The target is the flagellar FliJ protein of Phycosocius, or possibly one domain of it: MKTGATLIKLARHKVDSVQALIGAAERTKEDIERKKADLVVAEKRERARAEADPGMMGHWVAYSQVLAAQRANLDASLQGVEEQLDALRGDLQAAFEEQKKYEMLEERRMGRLSASRAKREQAQMDEAAMMRAAKRRSY

The starting binder is an antibody Fv: VH: EVQLQQSGAELVRPGALVKLSCKASGFSISGYFIHWVKQRPEQGLEWIGRIYPKTGATIYDPKFQGKASITADTSSNTAYLQLSSLTSEDTAVYYCARDYKGGLFYGMAYWGQGTSVTVSS VL: DIQMTQSPASLSVSVGETVTITCRASENIRYGLAWYQQKQGKSPQLLVYAAIMLADGVPSRFSGSGSGTQYSLKINSLQSEDFGNYYCQHLADYEPSTFGGGTKLEIK

This is the structural model for those sequences.
């Protein structure tokens, strides 16, 4: 049977693990957004070239089709990362709730031990005082 | 219940074309990535590619560019793998698989039973 | 393309022992890794996703760890049903996925 301190440690480790996964997913989302922004820049540059030189129109048409396919792939990937982040945020909340549960149970256990100790100490003090008082009355 | 049912075994000649199917039930394929994986006899797993059926967007392993074509039909809830210009190197079991929770980092939790393709000369 | 180097290629161990299988990626894959078990004649089964998360229904004796370029699958207190082939897989949002070469686990 695992101790309360051990359960708290395991729960905290899981929270830390899920937080690390969220961080990794957010960095991936930033990478995807940066790649999409790069496609916008590339599109503008090549369109301007085609507008300035009619002989480049065939190149632009072919290139724009490649850009459209790349954008579709990045959009699908971004959808996947957003769904991953949503699931991980749910996992994080569940891990926090489990940690809080174990911390509360341990807090109650420690409170009972402290109260039991204080009660025993008070009874010892009361007994000693009664014995001194009884001794004085018998004279 | 999530299931992927693949089409039956294929015996084909070199140079031919084959189209394998992967029919989903218990979920709509439009919200998930569908992957295709190759496993040659007594060999490891090779990832072929994936499709996001909602948009039709695909990514392939470079080794399968020009060999494999992945498509999907959301109305029939079915994904497809087409293999062209078959050679003996294409003799393998082919699996389709779905990600665990709709995200790419979740691995492939649901697998079809596999389709055996034998290319004989 | 990202290369996945899985080791060892095979292991022969006794029930009750602890086994560790490793995968090294050619570049940082940010937890984009899954582990699978495949029994002879069966489809692979997901054990670990996102490098460190245990899939539903997988016994707690399995665990995944690692970060960056180096990841491990650990099996504590090996059971007779754990023999078979194990694969790691890199999964990424905008680039091709890659499997490791596999590890054959034989129970002695």
């Amino acid at each position: 049977m695992k101790t309360g301190a051990t359960l708290i440690k395991l729960a905290r480790h899981k929270v830390d693990s899920v937080q690390a996964l969220i961080g990794a997913a957010e960095r991936t989302k930033e990478d995807i957004e940066r790649k999409k922004a790069d496609l916008v820049v590339a599109e503008k540059r090549e369109r301007a070239r085609a507008e300035a030189d009619p002989g480049m129109m065939g190149h632009w048409v072919a290139y724009s089709q490649v850009l459209a396919a790349q954008r579709a792939n990045l959009d699908a990937s971004l959808q996947g990362v957003e769904e991953q982040l949503d699931a991980l945020r749910g996992d994080l909340q569940a891990a926090f709730e489990e940690q809080k549960k174990y911390e509360m149970l341990e807090e109650r256990r420690m409170g009972r031990l402290s109260a039991s100790r204080a009660k025993r100490e008070q009874a010892q003090m009361d007994e000693a005082a009664m014995m001194r008082a009884a001794k004085r009355r018998s004279y | 219940e999530v299931q992927l049912q693949q089409s039956g075994a294929e015996l084909v000649r070199p140079g031919a074309l084959v189209k394998l199917s992967c029919k989903a039930s218990g979920f709509s394929i439009s919200g998930y990535f569908i992957h295709w994986v190759k496993q040659r006899p007594e060999q490891g797993l090779e990832w072929i590619g994936r499709i996001y059926p909602k948009t039709g967007a695909t990514i392939y392993d470079p080794k399968f560019q020009g060999k494999a074509s992945i498509t999907a039909d959301t109305s029939s809830n079915t994904a497809y793998l087409q293999l062209s210009s078959l050679t003996s190197e294409d003799t393998a079991v082919y699996y389709c698989a779905r990600d665990y929770k709709g995200g790419l980092f979740y691995g492939m939790a649901y697998w079809g039973q596999g389709t055996s393709v034998t290319v004989s000369s | 393309d990202i290369q996945m180097t899985q080791s060892p290629a095979s292991l022969s161990v006794s029930v009750g022992e602890t086994v560790t299988i490793t995968c090294r990626a050619s570049e940082n894959i940010r937890y984009g890794l899954a582990w699978y078990q495949q029994k002879q004649g069966k489809s692979p089964q997901l054990l670990v996703y996102a490098a460190i998360m245990l899939a539903d229904g997988v016994p707690s004796r399995f665990s995944g760890s690692g970060s960056g370029t180096q990841y491990s699958l650990k099996i504590n207190s090996l059971q007779s049903e754990d023999f078979g082939n194990y694969y790691c897989q890199h999964l990424a949002d905008y680039e091709p996925s890659t499997f490791g070469g596999g590890t054959k686990l034989e129970i002695k």

The site is helical. The binder's light chain covers the target around Leu21, Asp31 and Ile32, while the heavy chain lies mainly along the stretch from Ala72 to Asp91. Binder residues carry H: or L: for heavy or light, and target residues have no prefix. Numbering runs sequentially along each chain rather than following an antibody scheme. Every structure and outcome here comes from a model's prediction, not from an experiment. The starting design is the running best until a trial improves on it.

True or false: compared with the running best, L:p.Tyr94His changes predicted binding very little? False; it deteriorates. This CDR-L3 tyrosine hydrogen-bonds to Asp31 and rests against Asp31, Ile32 and Lys35. Histidine gives up those contacts and meets Leu74 instead, probably because its smaller ring, with no hydroxyl, cannot span the same patch.

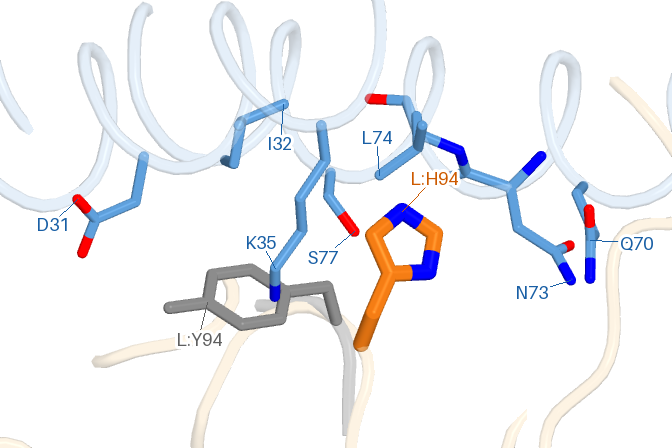
L:p.Tyr94His is shown with the old side chain in gray, the new one in orange and target residues, including Asp31, Ile32, Lys35 and Leu74, in blue. In every panel, a dashed line is a polar contact in that particular model; the text goes by what most predictions agree on, which may be fewer bonds.

Is predicted binding worse or better with H:p.Leu104Pro and L:p.Ala50Leu? Neither; it is about the same, and the pair is not kept. In CDR-H3, proline exchanges a glancing contact with Ser77 for packing against Gly80. In CDR-L2, leucine meets Leu21 just as alanine does. Elsewhere, H:Arg50 gains a hydrogen bond to Ser77 while L:Met53 loses Val18, so gains and losses may cancel.

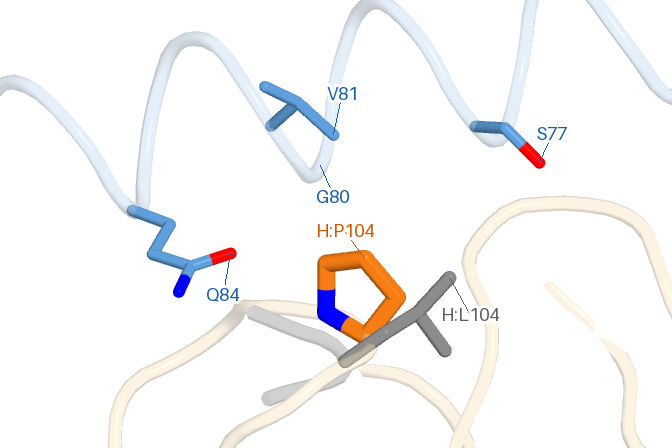
H:p.Leu104Pro appears with Ser77, Gly80, Val81 and Gln84.

After H:p.Ile59Val and L:p.Arg30Asn, does predicted binding go down? Yes, sharply, and the binder cannot be placed with confidence. In the running best, H:Ile59 of CDR-H2 only grazes Asn73, whereas L:Arg30 of CDR-L1 forms a salt bridge with Asp31, despite lying near the positive Arg27. Neutral asparagine cannot keep that bridge, a plausible cause, although the valine may contribute.

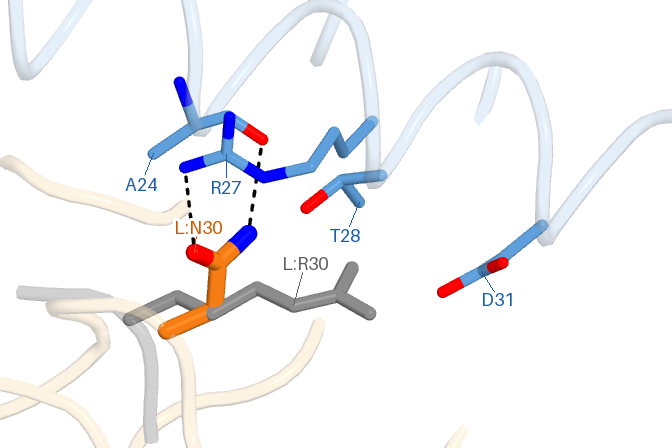
L:p.Arg30Asn appears with Ala24, Arg27, Thr28 and Asp31.

True or false: H:p.Thr55Asn, H:p.Ala57His, H:p.Phe105Thr and H:p.Tyr106Met together make little difference to modelled binding? False; it deteriorates greatly, with no reliable pose. Beforehand, the small CDR-H2 residues H:Thr55 and H:Ala57 sit by Ala72. In CDR-H3, H:Phe105 touches Thr28 and Gln84, and H:Tyr106 hydrogen-bonds to the backbone of Gln84 and Leu88. Crowding in one loop or lost contacts in the other could be responsible.

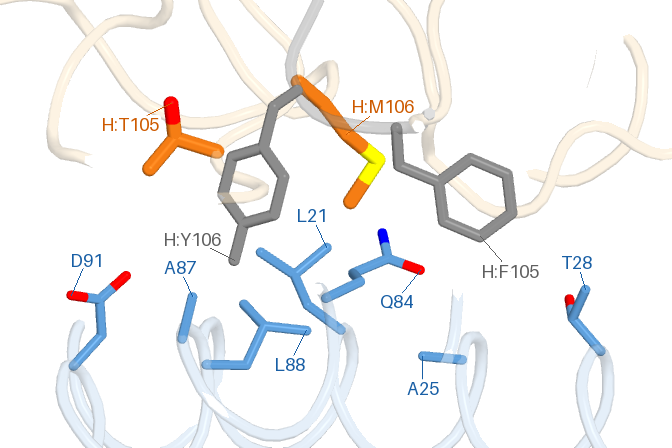
H:p.Tyr106Met and H:p.Phe105Thr are drawn with target residues including Thr28, Gln84, Ala87 and Leu88.

Is computed binding worse or better with H:p.Phe33Trp, H:p.Tyr106Phe, L:p.Met53Phe and L:p.Pro96Ser? Much worse, and the complex becomes uncertain. Bulkier rings replace H:Phe33 of CDR-H1, which rests on Ala76, and L:Met53 of CDR-L2, which covers Val18 and Leu21. H:Tyr106 loses its hydroxyl, and L:Pro96, though without a steady contact, may shape CDR-L3. These effects cannot be separated.

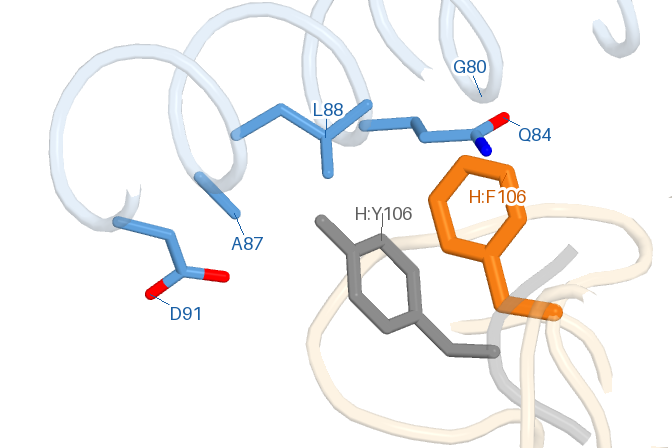
H:p.Tyr106Phe is shown with Gln84, Ala87 and Leu88, the variant laid onto the earlier design's pose.

Does predicted binding fall after L:p.Ala50Lys and L:p.Ile52Tyr? Yes, steeply, leaving no trustworthy placement. Both original CDR-L2 residues lie against Leu21, and L:Ile52 also meets Ser17. A charge beside that hydrophobic leucine could be costly, as could fitting a large ring there.

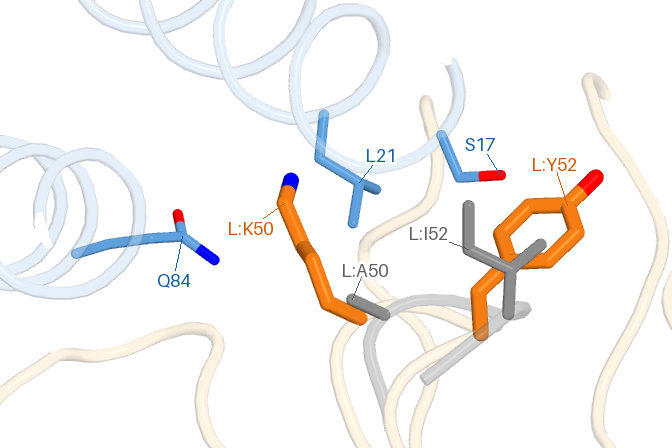
L:p.Ile52Tyr and L:p.Ala50Lys appear with Ser17, Leu21 and Gln84.

True or false: H:p.Thr58Gln and H:p.Tyr106His leave predicted binding nearly unchanged? False; it weakens. CDR-H2 loses the backbone hydrogen bond between H:Thr58 and Asn73, and histidine keeps none of the tyrosine's contacts with Gln84, Ala87 and Leu88. H:Lys101 also switches its salt bridge from Asp91 to Glu83, which suggests that CDR-H3 shifts along the target.

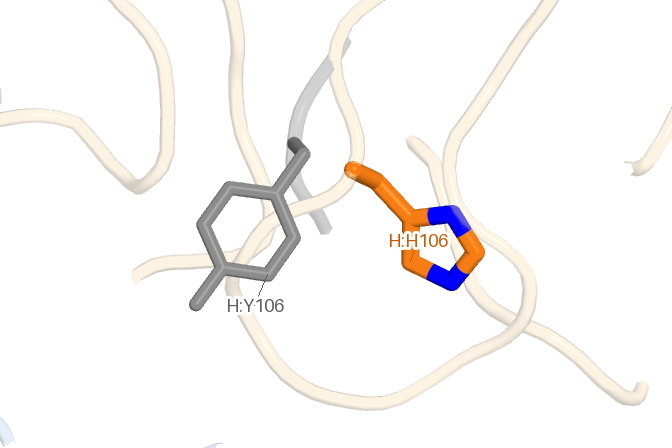
H:p.Tyr106His is shown with the old binder laid onto the new pose and no target residue near enough to draw.

Is modelled binding worse or better with H:p.Gly103Asp? Far worse, and no dependable pose emerges. This CDR-H3 glycine only brushes Gly80 and Gln84, yet replacing it is enough to cause the loss. There may be no room for a charged side chain, or the loop may need a backbone shape that glycine adopts most easily.

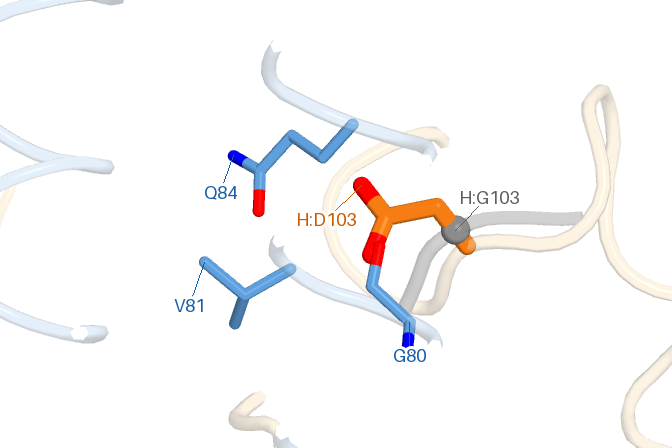
H:p.Gly103Asp is drawn with Gly80, Val81 and Gln84.

After H:p.Phe105Gln and L:p.Ile52Trp, is binding expected to drop? Yes, by a lot, and the binder's position becomes unclear. Glutamine removes the ring lying against Thr28 and Gln84, while tryptophan adds bulk by Ser17 and Leu21. As with the earlier tyrosine, a large ring may fit poorly in place of L:Ile52, but neither trial isolates it.

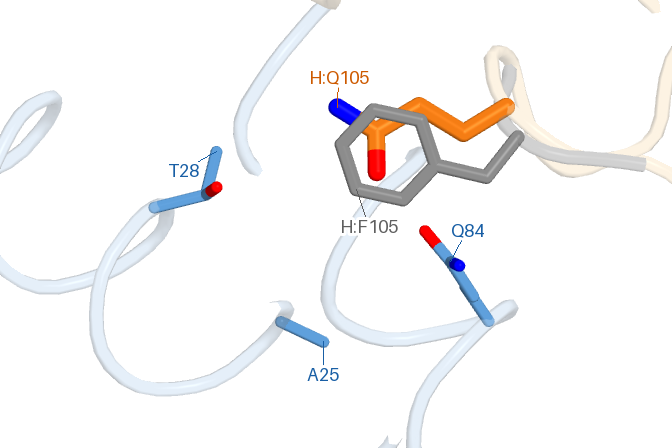
H:p.Phe105Gln appears with Ala25, Thr28 and Gln84, the variant superimposed on the earlier design's pose.

True or false: H:p.Gly102Lys, H:p.Leu104Pro, L:p.Ala50Leu and L:p.Met53Arg change predicted binding very little? False; it improves, and all four enter the running best. L:Arg53 stays against Leu21 and forms a salt bridge with Asp91, which H:Lys101 releases. Arginine seems suited to this spot, offering a hydrocarbon stem to the leucine and a charged tip to the acid. H:Lys102, like the CDR-H3 glycine it replaces, only skims Gly80 and Glu83. Since the proline and leucine make little difference as a pair, the gain probably involves one or both new charges.

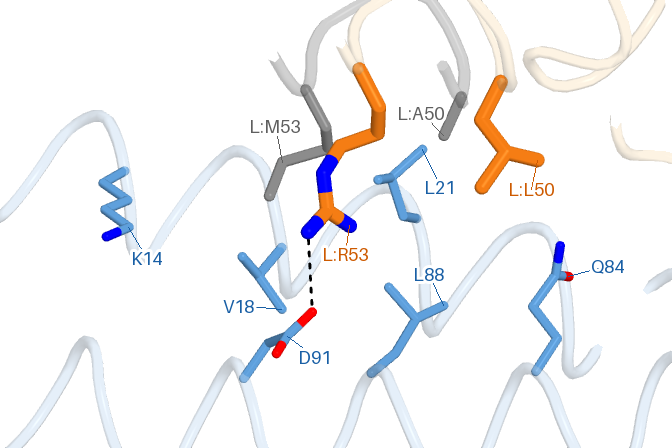
L:p.Met53Arg and L:p.Ala50Leu are shown with target residues including Val18, Leu21, Leu88 and Asp91.

Is computed binding worse or better with H:p.Tyr106Gly and L:p.Gly32Ala? Better, and both are carried forward. By now H:Tyr106 rests only against Gln84, and glycine gives that up. The CDR-L1 position has no steady contact as either glycine or alanine. The benefit therefore looks indirect: H:Pro104 takes over Val81 from H:Phe105, and L:Tyr94 settles against Thr28 and Ser77, although L:Asp93 loses a backbone hydrogen bond with Ser77.

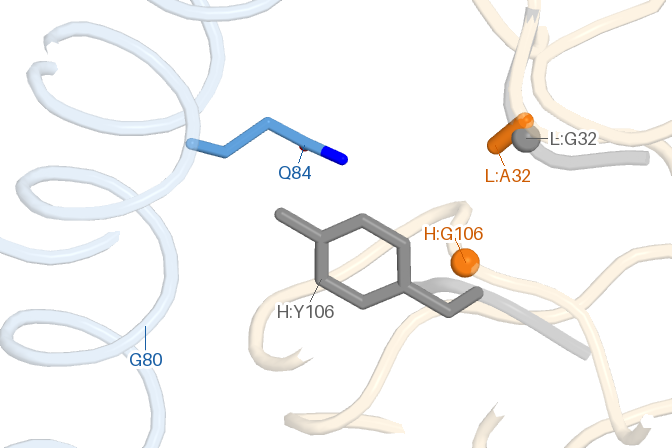
H:p.Tyr106Gly and L:p.Gly32Ala appear with Gly80 and Gln84.

Does predicted binding decline after H:p.Tyr52Asn and L:p.Tyr31Ile? Yes, severely, with no convincing complex. H:Tyr52 in CDR-H2 covers Ala76, and L:Tyr31 in CDR-L1 covers Ala20 and Leu21. Broad rings can lie well over the shallow surface that alanines leave on a helix, so losing either might matter.

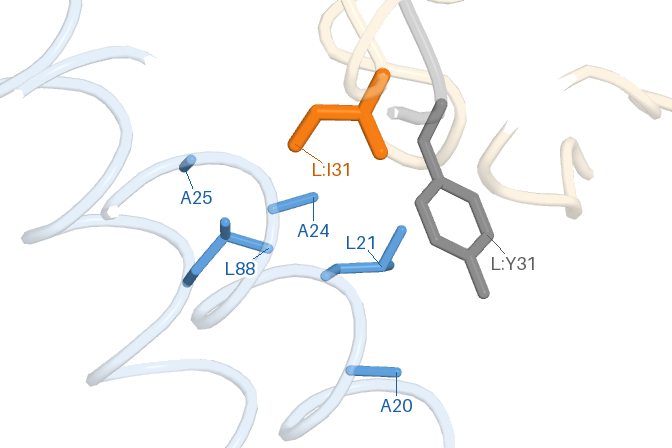
L:p.Tyr31Ile is drawn with Ala20, Leu21, Ala24, Ala25 and Leu88.

True or false: H:p.Lys102Pro and L:p.Arg30Ala hardly affect modelled binding? False; it deteriorates. Proline gains a backbone hydrogen bond with Gln84, but alanine merely grazes Ala24, giving up the arginine's salt bridge to Asp31 and hydrogen bond to Thr28. Those bonds may be worth more than relief from repulsion by Arg27, though the lysine's removal could also count.

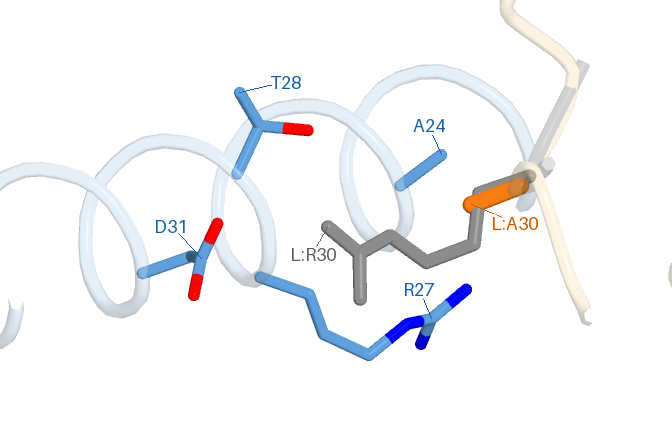
L:p.Arg30Ala is shown with Ala24, Arg27, Thr28 and Asp31.

Is predicted binding worse or better with H:p.Thr55Asp, H:p.Gly103His, H:p.Phe105Gly and L:p.Arg53His? Much worse, and no pose can be trusted. An acid arrives near Ala72, a ring replaces the glycine beside Gly80 and Val81, and the phenylalanine against Thr28 and Gln84 disappears. Shorter, mostly neutral histidine is also unlikely to preserve the bridge from L:Arg53 to Asp91. No single substitution can be blamed.

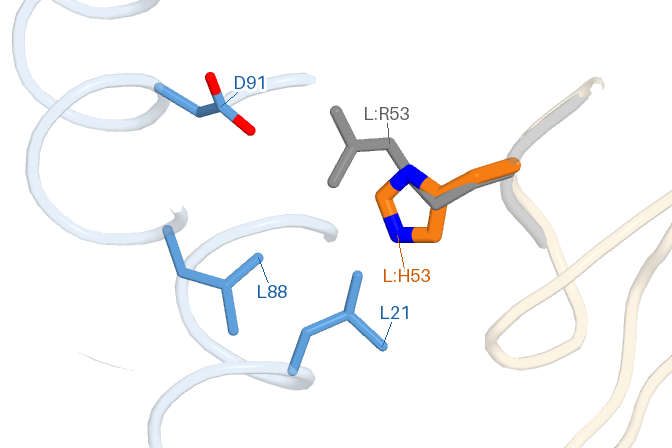
L:p.Arg53His appears with Leu21, Leu88 and Asp91, the variant laid onto the earlier design's pose.

After H:p.Phe105Gly alone, does predicted binding go down? No, it goes up, giving a new running best. Glycine loses the ring's contacts with Thr28 and Gln84, but H:Lys102 now lies against Glu83, forms a salt bridge with it and gains a backbone hydrogen bond with Gln84. A slimmer, more flexible CDR-H3 apparently lets the lysine engage. A helpful substitution can thus be hidden in an unfavorable group, as in the preceding trial.

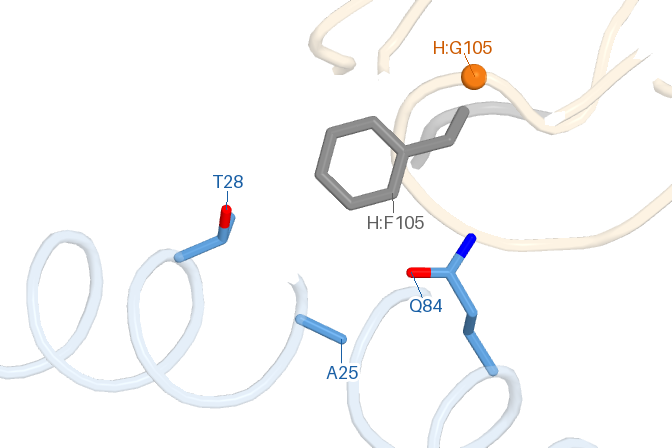
H:p.Phe105Gly is drawn with Ala25, Thr28 and Gln84.

True or false: L:p.Tyr31Gly and L:p.Leu50Ile change computed binding very little? False; it worsens. The tyrosine's cover over Ala20, Leu21 and Ala24 shrinks to a faint touch on Leu21, and isoleucine meets Gln84 and Leu88 in place of Leu21. H:Phe33, H:Arg50 and H:Ala57 also lose contacts, suggesting that this light-chain patch helps position the whole Fv.

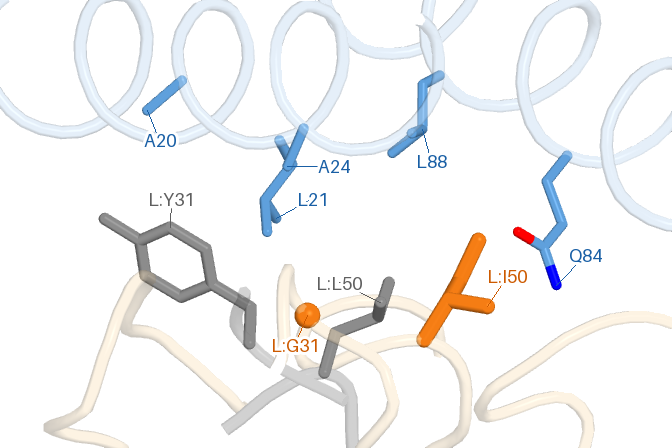
L:p.Leu50Ile and L:p.Tyr31Gly appear with Ala20, Leu21, Ala24, Gln84 and Leu88.

Is modelled binding worse or better with H:p.Phe33Asn, H:p.Ala57Ile, H:p.Gly103His and L:p.Arg30Tyr? Far worse. Asparagine loses Ala76, isoleucine trades Ala72 for Ala69, and histidine presses against Gln84. Tyrosine hydrogen-bonds to Arg27 but has no salt bridge to Asp31. The bridge from H:Lys102 to Glu83 and the bond between H:Thr58 and Asn73 also vanish, and the new contacts seem unable to compensate.

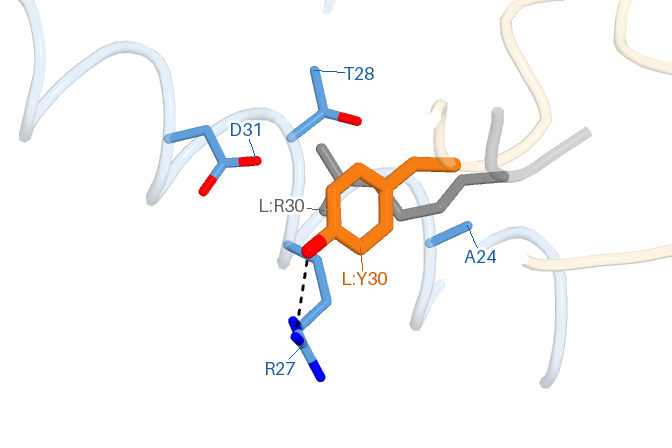
L:p.Arg30Tyr is shown with Ala24, Arg27, Thr28 and Asp31.

The overall best design, predicted to bind far better than the start, carries H:p.Gly102Lys, H:p.Leu104Pro, H:p.Phe105Gly, H:p.Tyr106Gly, L:p.Gly32Ala, L:p.Ala50Leu and L:p.Met53Arg: VH: EVQLQQSGAELVRPGALVKLSCKASGFSISGYFIHWVKQRPEQGLEWIGRIYPKTGATIYDPKFQGKASITADTSSNTAYLQLSSLTSEDTAVYYCARDYKKGPGGGMAYWGQGTSVTVSS VL: DIQMTQSPASLSVSVGETVTITCRASENIRYALAWYQQKQGKSPQLLVYLAIRLADGVPSRFSGSGSGTQYSLKINSLQSEDFGNYYCQHLADYEPSTFGGGTKLEIK

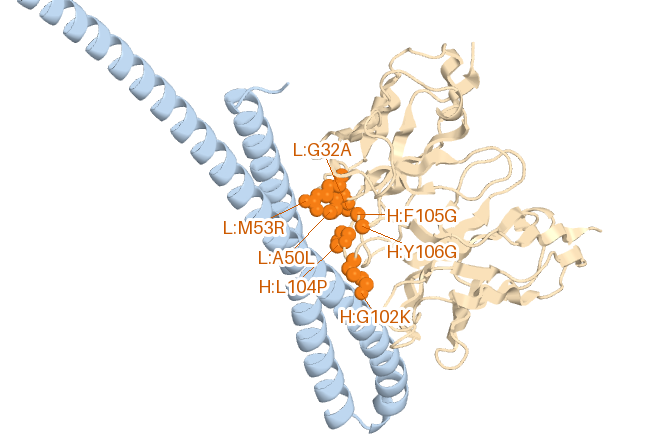
The whole final complex has the target in pale blue, the binder in pale orange and the side chains that differ from the start as orange spheres.

The predictions favor long, positive side chains facing the target's acids: L:Arg30 at Asp31, L:Arg53 at Asp91 and H:Lys102 at Glu83. Around Leu21 they favor hydrophobic cover from the ring of L:Tyr31 and the aliphatic L:Leu50 and L:Ile52. Tyrosine is preferred to histidine at L:94, beside Ile32 and Lys35. The best design also keeps the aromatic H:Phe33 and H:Tyr52 over Ala76, with the small H:Ala57 and H:Thr58 by Asn73. In CDR-H3 the predictions favor little bulk, with H:Pro104 against Val81 and glycines at H:103, H:105 and H:106.

The clearest thing to avoid is aspartate at H:103. Grouped substitutions also argue, less firmly, against histidine there, lysine at L:50, large rings at L:52, and removing L:Arg30 or the rings that cover the target's alanines.